# Side-chain swaps in a minibinder against SpoIIAA-like

The target was a SpoIIAA-like protein.

Target sequence: MKPITVDGGKGTVDISAEGVLLLVWNPETVLAADDVHAAISKINEVADGVEYPMLIDITHTRAVTRQAKSAFSTKCAASRIALLGSNPVNRVIANFAMARRTLPCPTRFFASRDEAMAWLLEARRPVA

Starting binder sequence: MSPEERRYEEFMRETARIRRETRGDRAEMYRRIARAAREYLDIDLSERDLRQLVRFVDAEFGNQ

Computed backbone of the complex, before any changes:
Amino acid sequence: MKPITVDGGKGTVDISAEGVLLLVWNPETVLAADDVHAAISKINEVADGVEYPMLIDITHTRAVTRQAKSAFSTKCAASRIALLGSNPVNRVIANFAMARRTLPCPTRFFASRDEAMAWLLEARRPVA
Amino acid sequence: MSPEERRYEEFMRETARIRRETRGDRAEMYRRIARAAREYLDIDLSERDLRQLVRFVDAEFGNQ
Repeated sequence: MKPITVDGGKGTVDISAEGVLLLVWNPETVLAADDVHAAISKINEVADGVEYPMLIDITHTRAVTRQAKSAFSTKCAASRIALLGSNPVNRVIANFAMARRTLPCPTRFFASRDEAMAWLLEARRPVA
Repeated sequence: MSPEERRYEEFMRETARIRRETRGDRAEMYRRIARAAREYLDIDLSERDLRQLVRFVDAEFGNQ
């Protein structure tokens, strides 16, 4: 399970031992629509037709543009999405987006990685 | 919509209203938005956070 670089080099995609797809953005990234589309493309490539619960770590991102928000409406290989970060303004923006229900799958914001993982794994039952 | 989700939506609408009402007075705008963030959401926003938030609000509720 080696992390795979998103085209453009702003983040990495990996699948954890628990079967959670991990998207981690590099520090101080500004996320534009092209960046989100590149990440979705890499996610779909790695997932190879399988839907995964997904953890997106935005703890260290600098900003998310309006165009990047629109790109999240694109269907991807996610059964549900946990956004992980302690940045208060990103929390406000993400929770506003959730209140408007513009996202294509269940999406929640977490400040704790353990809580995020627990929520994501509710959607996956034990692998036989 | 949950009560928590409603609070975030109301805060964002209040921020947009403050932005319109304080046109040309950035210090007053930031003071009122920071106060609203504490009152609605119990969070403290830095000046950097406030700049990012206002940029987002302008794109979402007004001209870009």

All structures and binding outcomes below were computed, and none was measured.

## 1. Asp44 to Glu and Leu53 to Thr

Swapping Asp44 to Glu and Leu53 to Thr yielded a binder predicted to grip the target less firmly than the starting design. Binder Leu53, in helix 3, had rested against target Val89, while loop residue Asp44 had only grazed target Pro88. The variant could not be placed reliably. Small, polar threonine may have suited the nonpolar surface poorly, although the swaps were not separated.

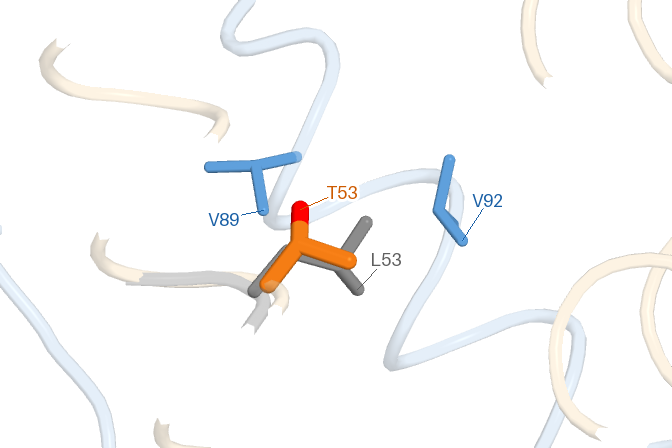
Leu53 to Thr overlaid on the earlier pose near target Val89 and Val92, with the old side chain gray, the new one orange and target residues blue. Dashes in these pictures mark polar contacts in a single prediction; the text counts only contacts that most of the models share.

## 2. Glu60 to Gln

As a result of swapping Glu60 to Gln, predicted affinity was gained. In binder helix 3, Glu60 had formed salt bridges with target Arg66, Lys69 and Arg100 and touched Phe96, whereas glutamine only brushed target Val64, Thr65, Arg66 and Lys69. Meanwhile, binder Gln52 moved its hydrogen bond from target Asn90 to the backbone of target Thr61, and binder Arg55 met target Arg62. These adjustments may have outweighed the salt bridges, which often contribute little when exposed to water. The swap was carried forward.

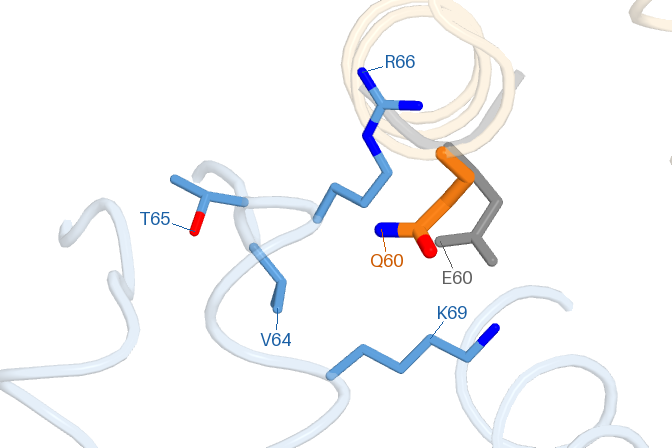
Glu60 to Gln near target Val64, Thr65, Arg66 and Lys69, with the old binder overlaid on the new pose.

## 3. Met12 to Ser and Gln60 to Glu

Introduced together, Met12 to Ser and Gln60 to Glu were a large setback for predicted binding. Binder Met12, in helix 1, had lain against target Phe96, and the variant had no dependable pose. Restoring glutamate undid the previous gain, but the larger size of this loss suggested that replacing the nonpolar methionine also carried a cost.

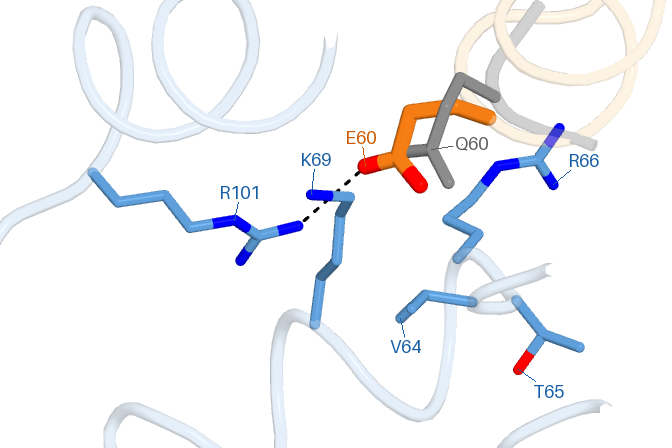
Gln60 to Glu with target Val64, Thr65, Arg66, Lys69 and Arg101.

## 4. Thr15 to Val and Ile43 to Arg

Swapping Thr15 to Val and Ile43 to Arg yielded a binder predicted to grip far more firmly than the best design so far. Binder position 15 made no lasting target contact in either form. In the binder's loop, Ile43 had skimmed target Pro88, Arg91 and Val92, and arginine settled against Pro88.

Binder helix 1 also changed partners: Glu5 gained a hydrogen bond to the backbone of target Arg100, and Tyr8 left target Val92 for Phe96 and Ala99. Binder Phe11 and Met12 lost their respective contacts with target Val92 and Phe96. Arginine can lay its carbon chain on proline while keeping its charge in water, and valine may have improved the binder's internal packing, but neither could be credited alone. Both were kept.

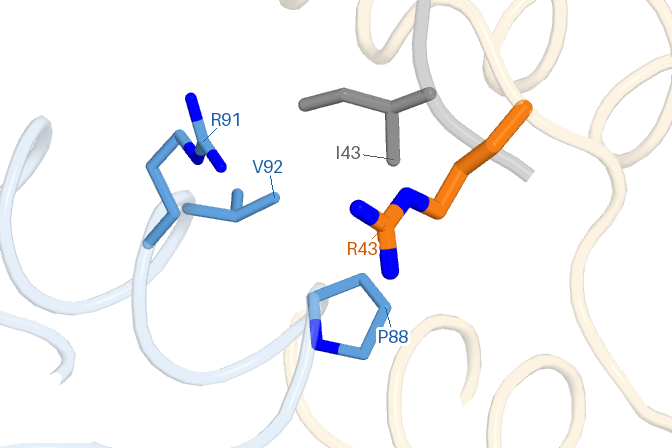
Ile43 to Arg with target Pro88, Arg91 and Val92.

## 5. Met12 to Ser and Arg26 to Glu

With Met12 to Ser and Arg26 to Glu, much predicted affinity was lost. Neither binder position engaged the target consistently before or after. Binder Gln60 lost contact with target Arg66, although binder Leu41 reached target Arg91 and binder Asp49 reached target Val89. These changes did not clearly explain the loss, which may have arisen within the binder's own fold.

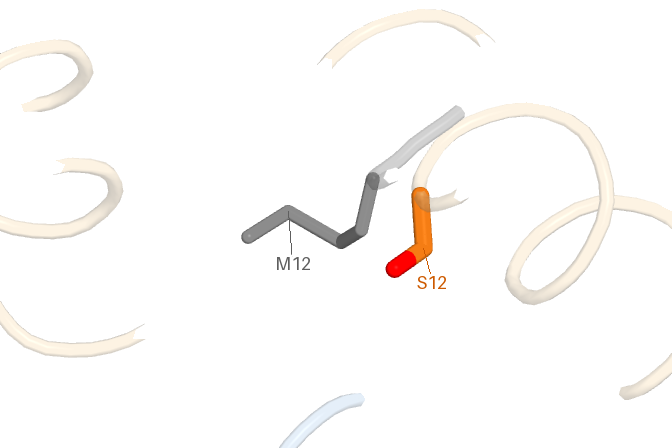
Met12 to Ser, with no target residue near enough to be drawn.

## 6. Val15 to Leu

Introduced into binder helix 1, Val15 to Leu was a large setback for modelled binding. Valine had made no persistent target contact, yet the variant's placement became uncertain. Threonine and valine are both compact and branched near the backbone, so the longer leucine may have crowded neighbouring helices.

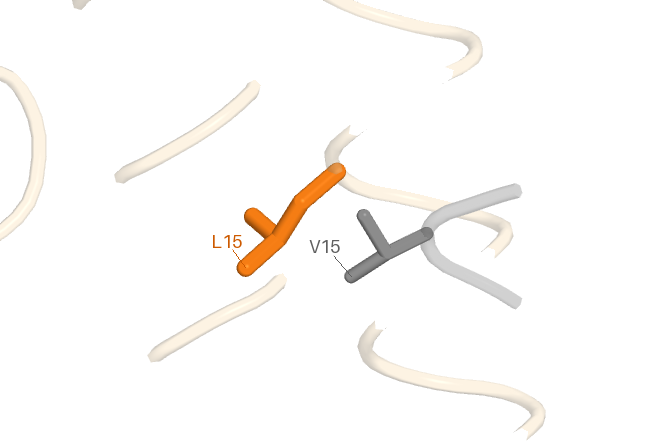
Val15 to Leu, with no target residue in drawing range.

## 7. Ala16 to Leu

Swapping Ala16 to Leu yielded a binder expected to grip far less firmly than the best design so far. Neither side chain held a target contact from this helix 1 position, and binder Phe11 regained its contact with target Val92. The contacts therefore left the loss unexplained, though the added bulk may have disturbed the helix's seating.

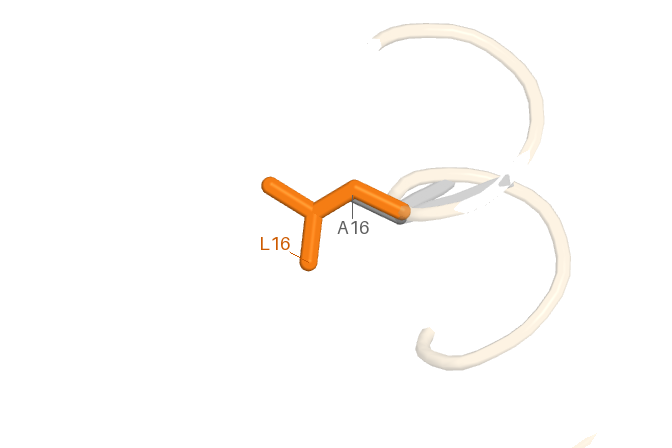
Ala16 to Leu, with no target residue close enough to appear.

## 8. Gln52 to Arg

As a result of swapping Gln52 to Arg, computed affinity fell sharply. In binder helix 3, glutamine had touched target Val89 and hydrogen-bonded to the backbone of target Thr61. Arginine kept the first contact but lost the bond. It also brought a bulky positive group near target Arg62, which plausibly added to the penalty.

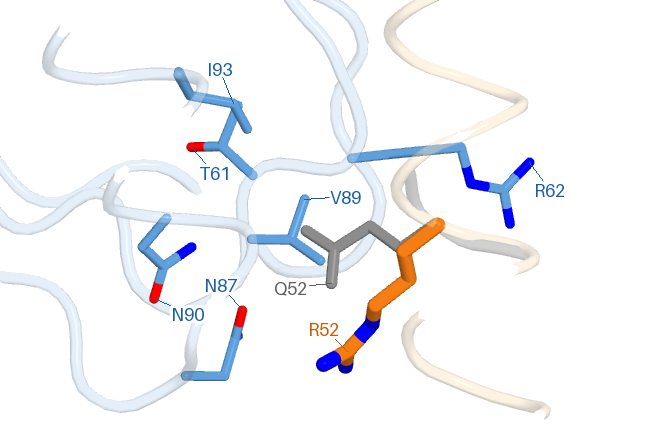
Gln52 to Arg with target Thr61, Arg62, Asn87, Val89, Asn90 and Ile93.

## 9. Glu9 to Asp and Val15 to Leu

Made together, Glu9 to Asp and Val15 to Leu were a major setback for predicted binding. Binder Glu9, in helix 1, had formed a salt bridge with target Arg100, and no trustworthy pose emerged for the variant. The shorter aspartate might reach that arginine less easily, but Val15 to Leu had caused a large loss alone, so the effect of aspartate remained unknown.

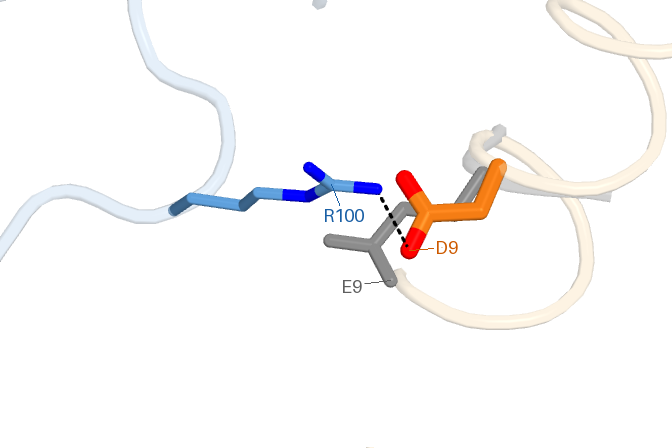
Glu9 to Asp with target Arg100.

## 10. Met12 to Ser and Ala16 to Leu

Swapping Met12 to Ser and Ala16 to Leu gave a binder predicted to hold the target far less firmly than the best design so far. The pose shifted, bringing both previously unengaged positions into contact: binder Ser12 hydrogen-bonded to target Asn95, and binder Leu16 met target Phe96. Binder Tyr8 left target Asn95 and gained Pro88 and Arg91, while binder Phe11 reached target Val92. Binder Glu5 lost both target Ala99 and its bond to the Arg100 backbone. The new contacts apparently did not compensate for the arrangement they displaced.

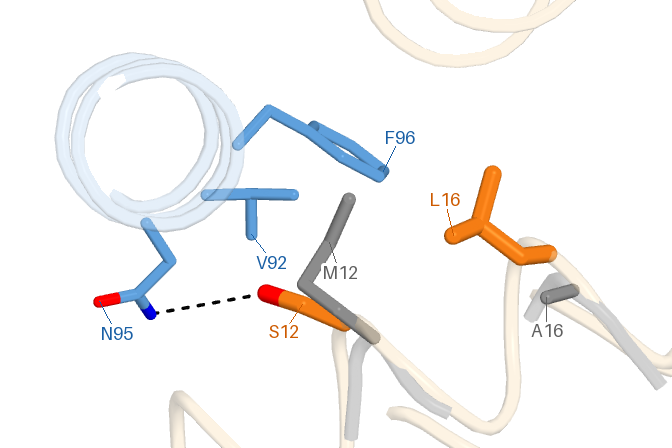
Met12 to Ser and Ala16 to Leu near target Val92, Asn95 and Phe96, with the old binder overlaid on the new pose.

## 11. Asn63 to Pro

As a result of swapping Asn63 to Pro, predicted affinity was gained. This position, in the binder's tail beyond helix 3, had no stable target contact with either residue, so the contacts offered no explanation. Proline restricts backbone motion and may have steadied the end of the chain. The swap was carried forward.

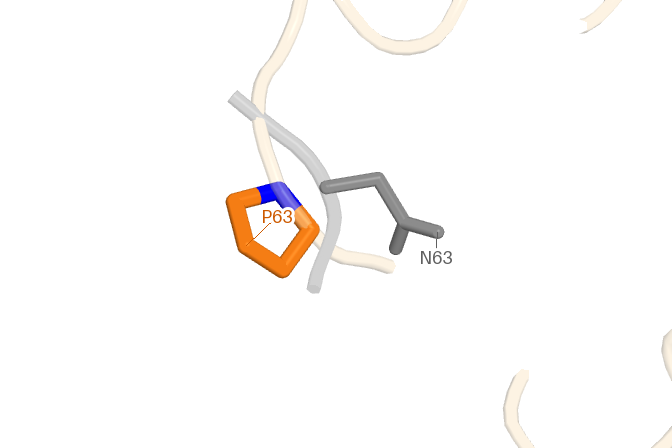
Asn63 to Pro, with no target residue near enough to be shown.

## 12. Asp49 to Ile and Leu53 to Ala

Introduced into binder helix 3, Asp49 to Ile and Leu53 to Ala were a large setback for computed binding. Asp49 had lain against target Pro88, and Leu53 against target Val89 and Val92. The variant's binding position was unresolved. Alanine probably left a gap over the two valines, though isoleucine may also have contributed.

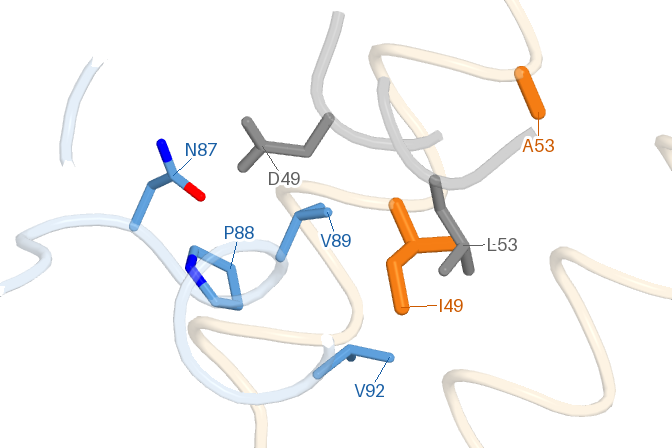
Asp49 to Ile and Leu53 to Ala overlaid on the earlier pose, with target Asn87, Pro88, Val89 and Val92.

## 13. Leu53 to Phe

Swapping Leu53 to Phe yielded a binder predicted to grip far less firmly than the best design so far. Phenylalanine touched target Val89 and Val92, as leucine had, so no lost partner accounted for the result. Shape probably mattered, with a broad, rigid ring fitting against the valines less well than a branched aliphatic chain.

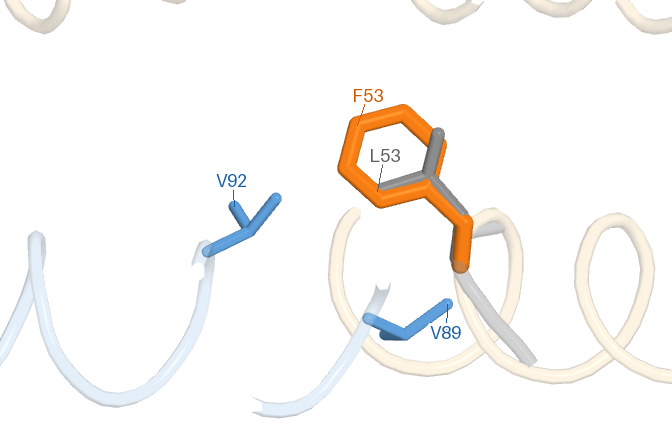
Leu53 to Phe with target Val89 and Val92.

## 14. Gln52 to Lys

With Gln52 to Lys, modelled affinity was lost. Lysine preserved the contact with target Val89 and the bond to the Thr61 backbone, and added a bond to the backbone of target Thr59. Binder Asp49 also gained a hydrogen bond to target Asn87. The cost of partly burying a positive charge, on a target surface already rich in arginine, may have exceeded the value of these bonds.

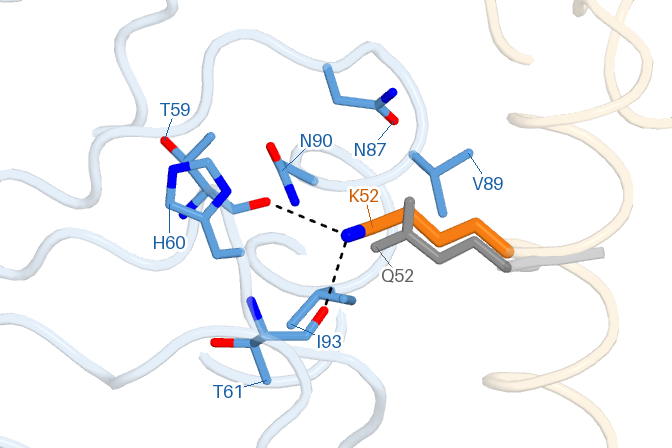
Gln52 to Lys with target residues including Thr59, Thr61, Asn87 and Val89.

## 15. Tyr8 to Phe

Introduced into binder helix 1, Tyr8 to Phe was a large setback for predicted binding. Both rings lay against target Asn95, Phe96 and Ala99. Only the hydroxyl group had been removed, which implied a role for it, perhaps in solvation or ring positioning, that the contacts did not reveal.

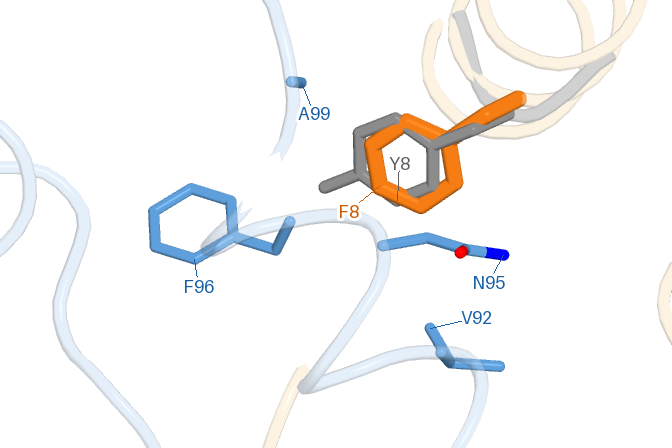
Tyr8 to Phe with target Val92, Asn95, Phe96 and Ala99.

## 16. Leu41 to Asp

Swapping Leu41 to Asp produced a binder expected to grip far less firmly than the best design so far. Leucine, in binder helix 2, had covered target Val92, and the variant could not be positioned with any certainty. A short, charged side chain likely removed that hydrophobic contact and was costly to bury beside valine.

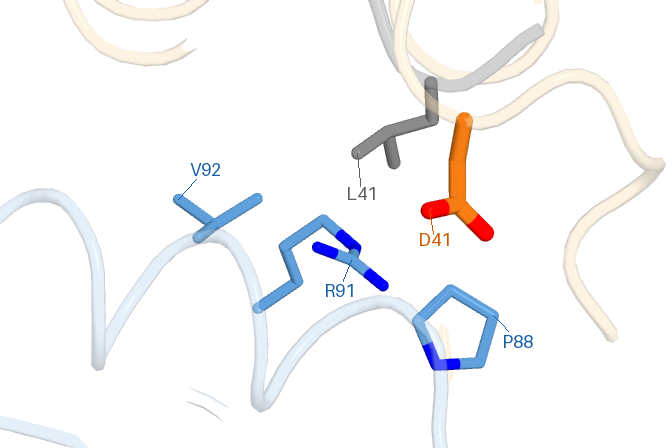
Leu41 to Asp with target Pro88, Arg91 and Val92.

## 17. Gln52 to Ala

As a result of swapping Gln52 to Ala, predicted affinity was lost. Alanine still touched target Val89 but could not hydrogen-bond to the backbone of target Thr61. Together with the arginine and lysine variants, this suggested that the site preferred an uncharged hydrogen-bonding side chain.

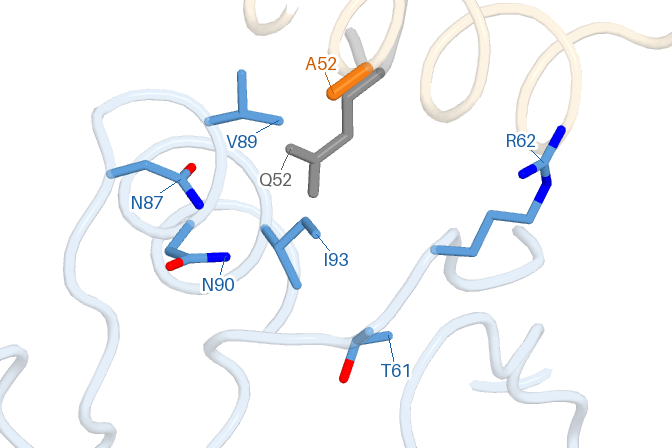
Gln52 to Ala with target Thr61, Arg62, Asn87, Val89, Asn90 and Ile93.

## Final design and the target's preferences

The best design overall carried Thr15 to Val, Ile43 to Arg, Glu60 to Gln and Asn63 to Pro. Its interface was modelled with confidence, and it was predicted to bind far better than the starting design.

Final binder sequence: MSPEERRYEEFMREVARIRRETRGDRAEMYRRIARAAREYLDRDLSERDLRQLVRFVDAQFGPQ

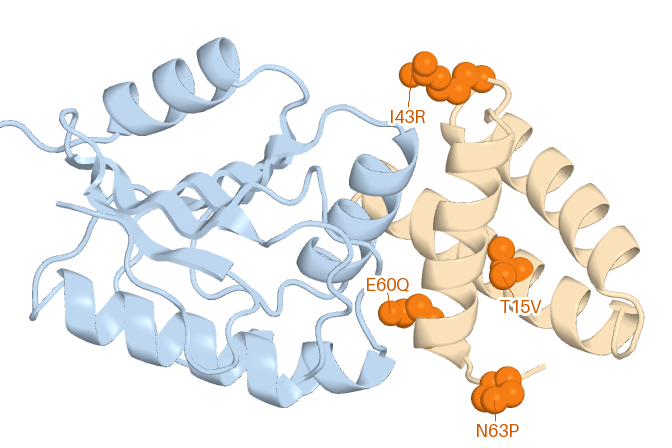
The final complex, with the target pale blue, the binder pale orange and side chains that differ from the start as orange spheres.

The predictions favored close nonpolar cover of the target helix bearing Pro88, Val89, Val92, Ile93 and Phe96. Binder Leu41, Leu53 and Phe56 supplied much of it, while binder Arg43, Leu45 and Asp49 gathered around the proline. At binder position 8, tyrosine was preferred to phenylalanine against target Asn95, Phe96 and Ala99.

Around this patch, the predictions favored neutral glutamines at binder positions 52 and 60, which bonded to the backbones of target Thr61 and Val64 in the final model. Binder Glu5 and Glu9 engaged target Arg100, and binder Tyr40 bonded to target Asn95, although none of these was tested alone. Away from the interface, the favored design had compact residues at binder positions 15 and 16, methionine at 12 and proline at 63.

The binder changes to avoid, by these predictions, were aspartate at 41, a positive charge or alanine at 52, an aromatic ring and probably a smaller residue at 53, glutamate at 60, and leucine at 15 or 16.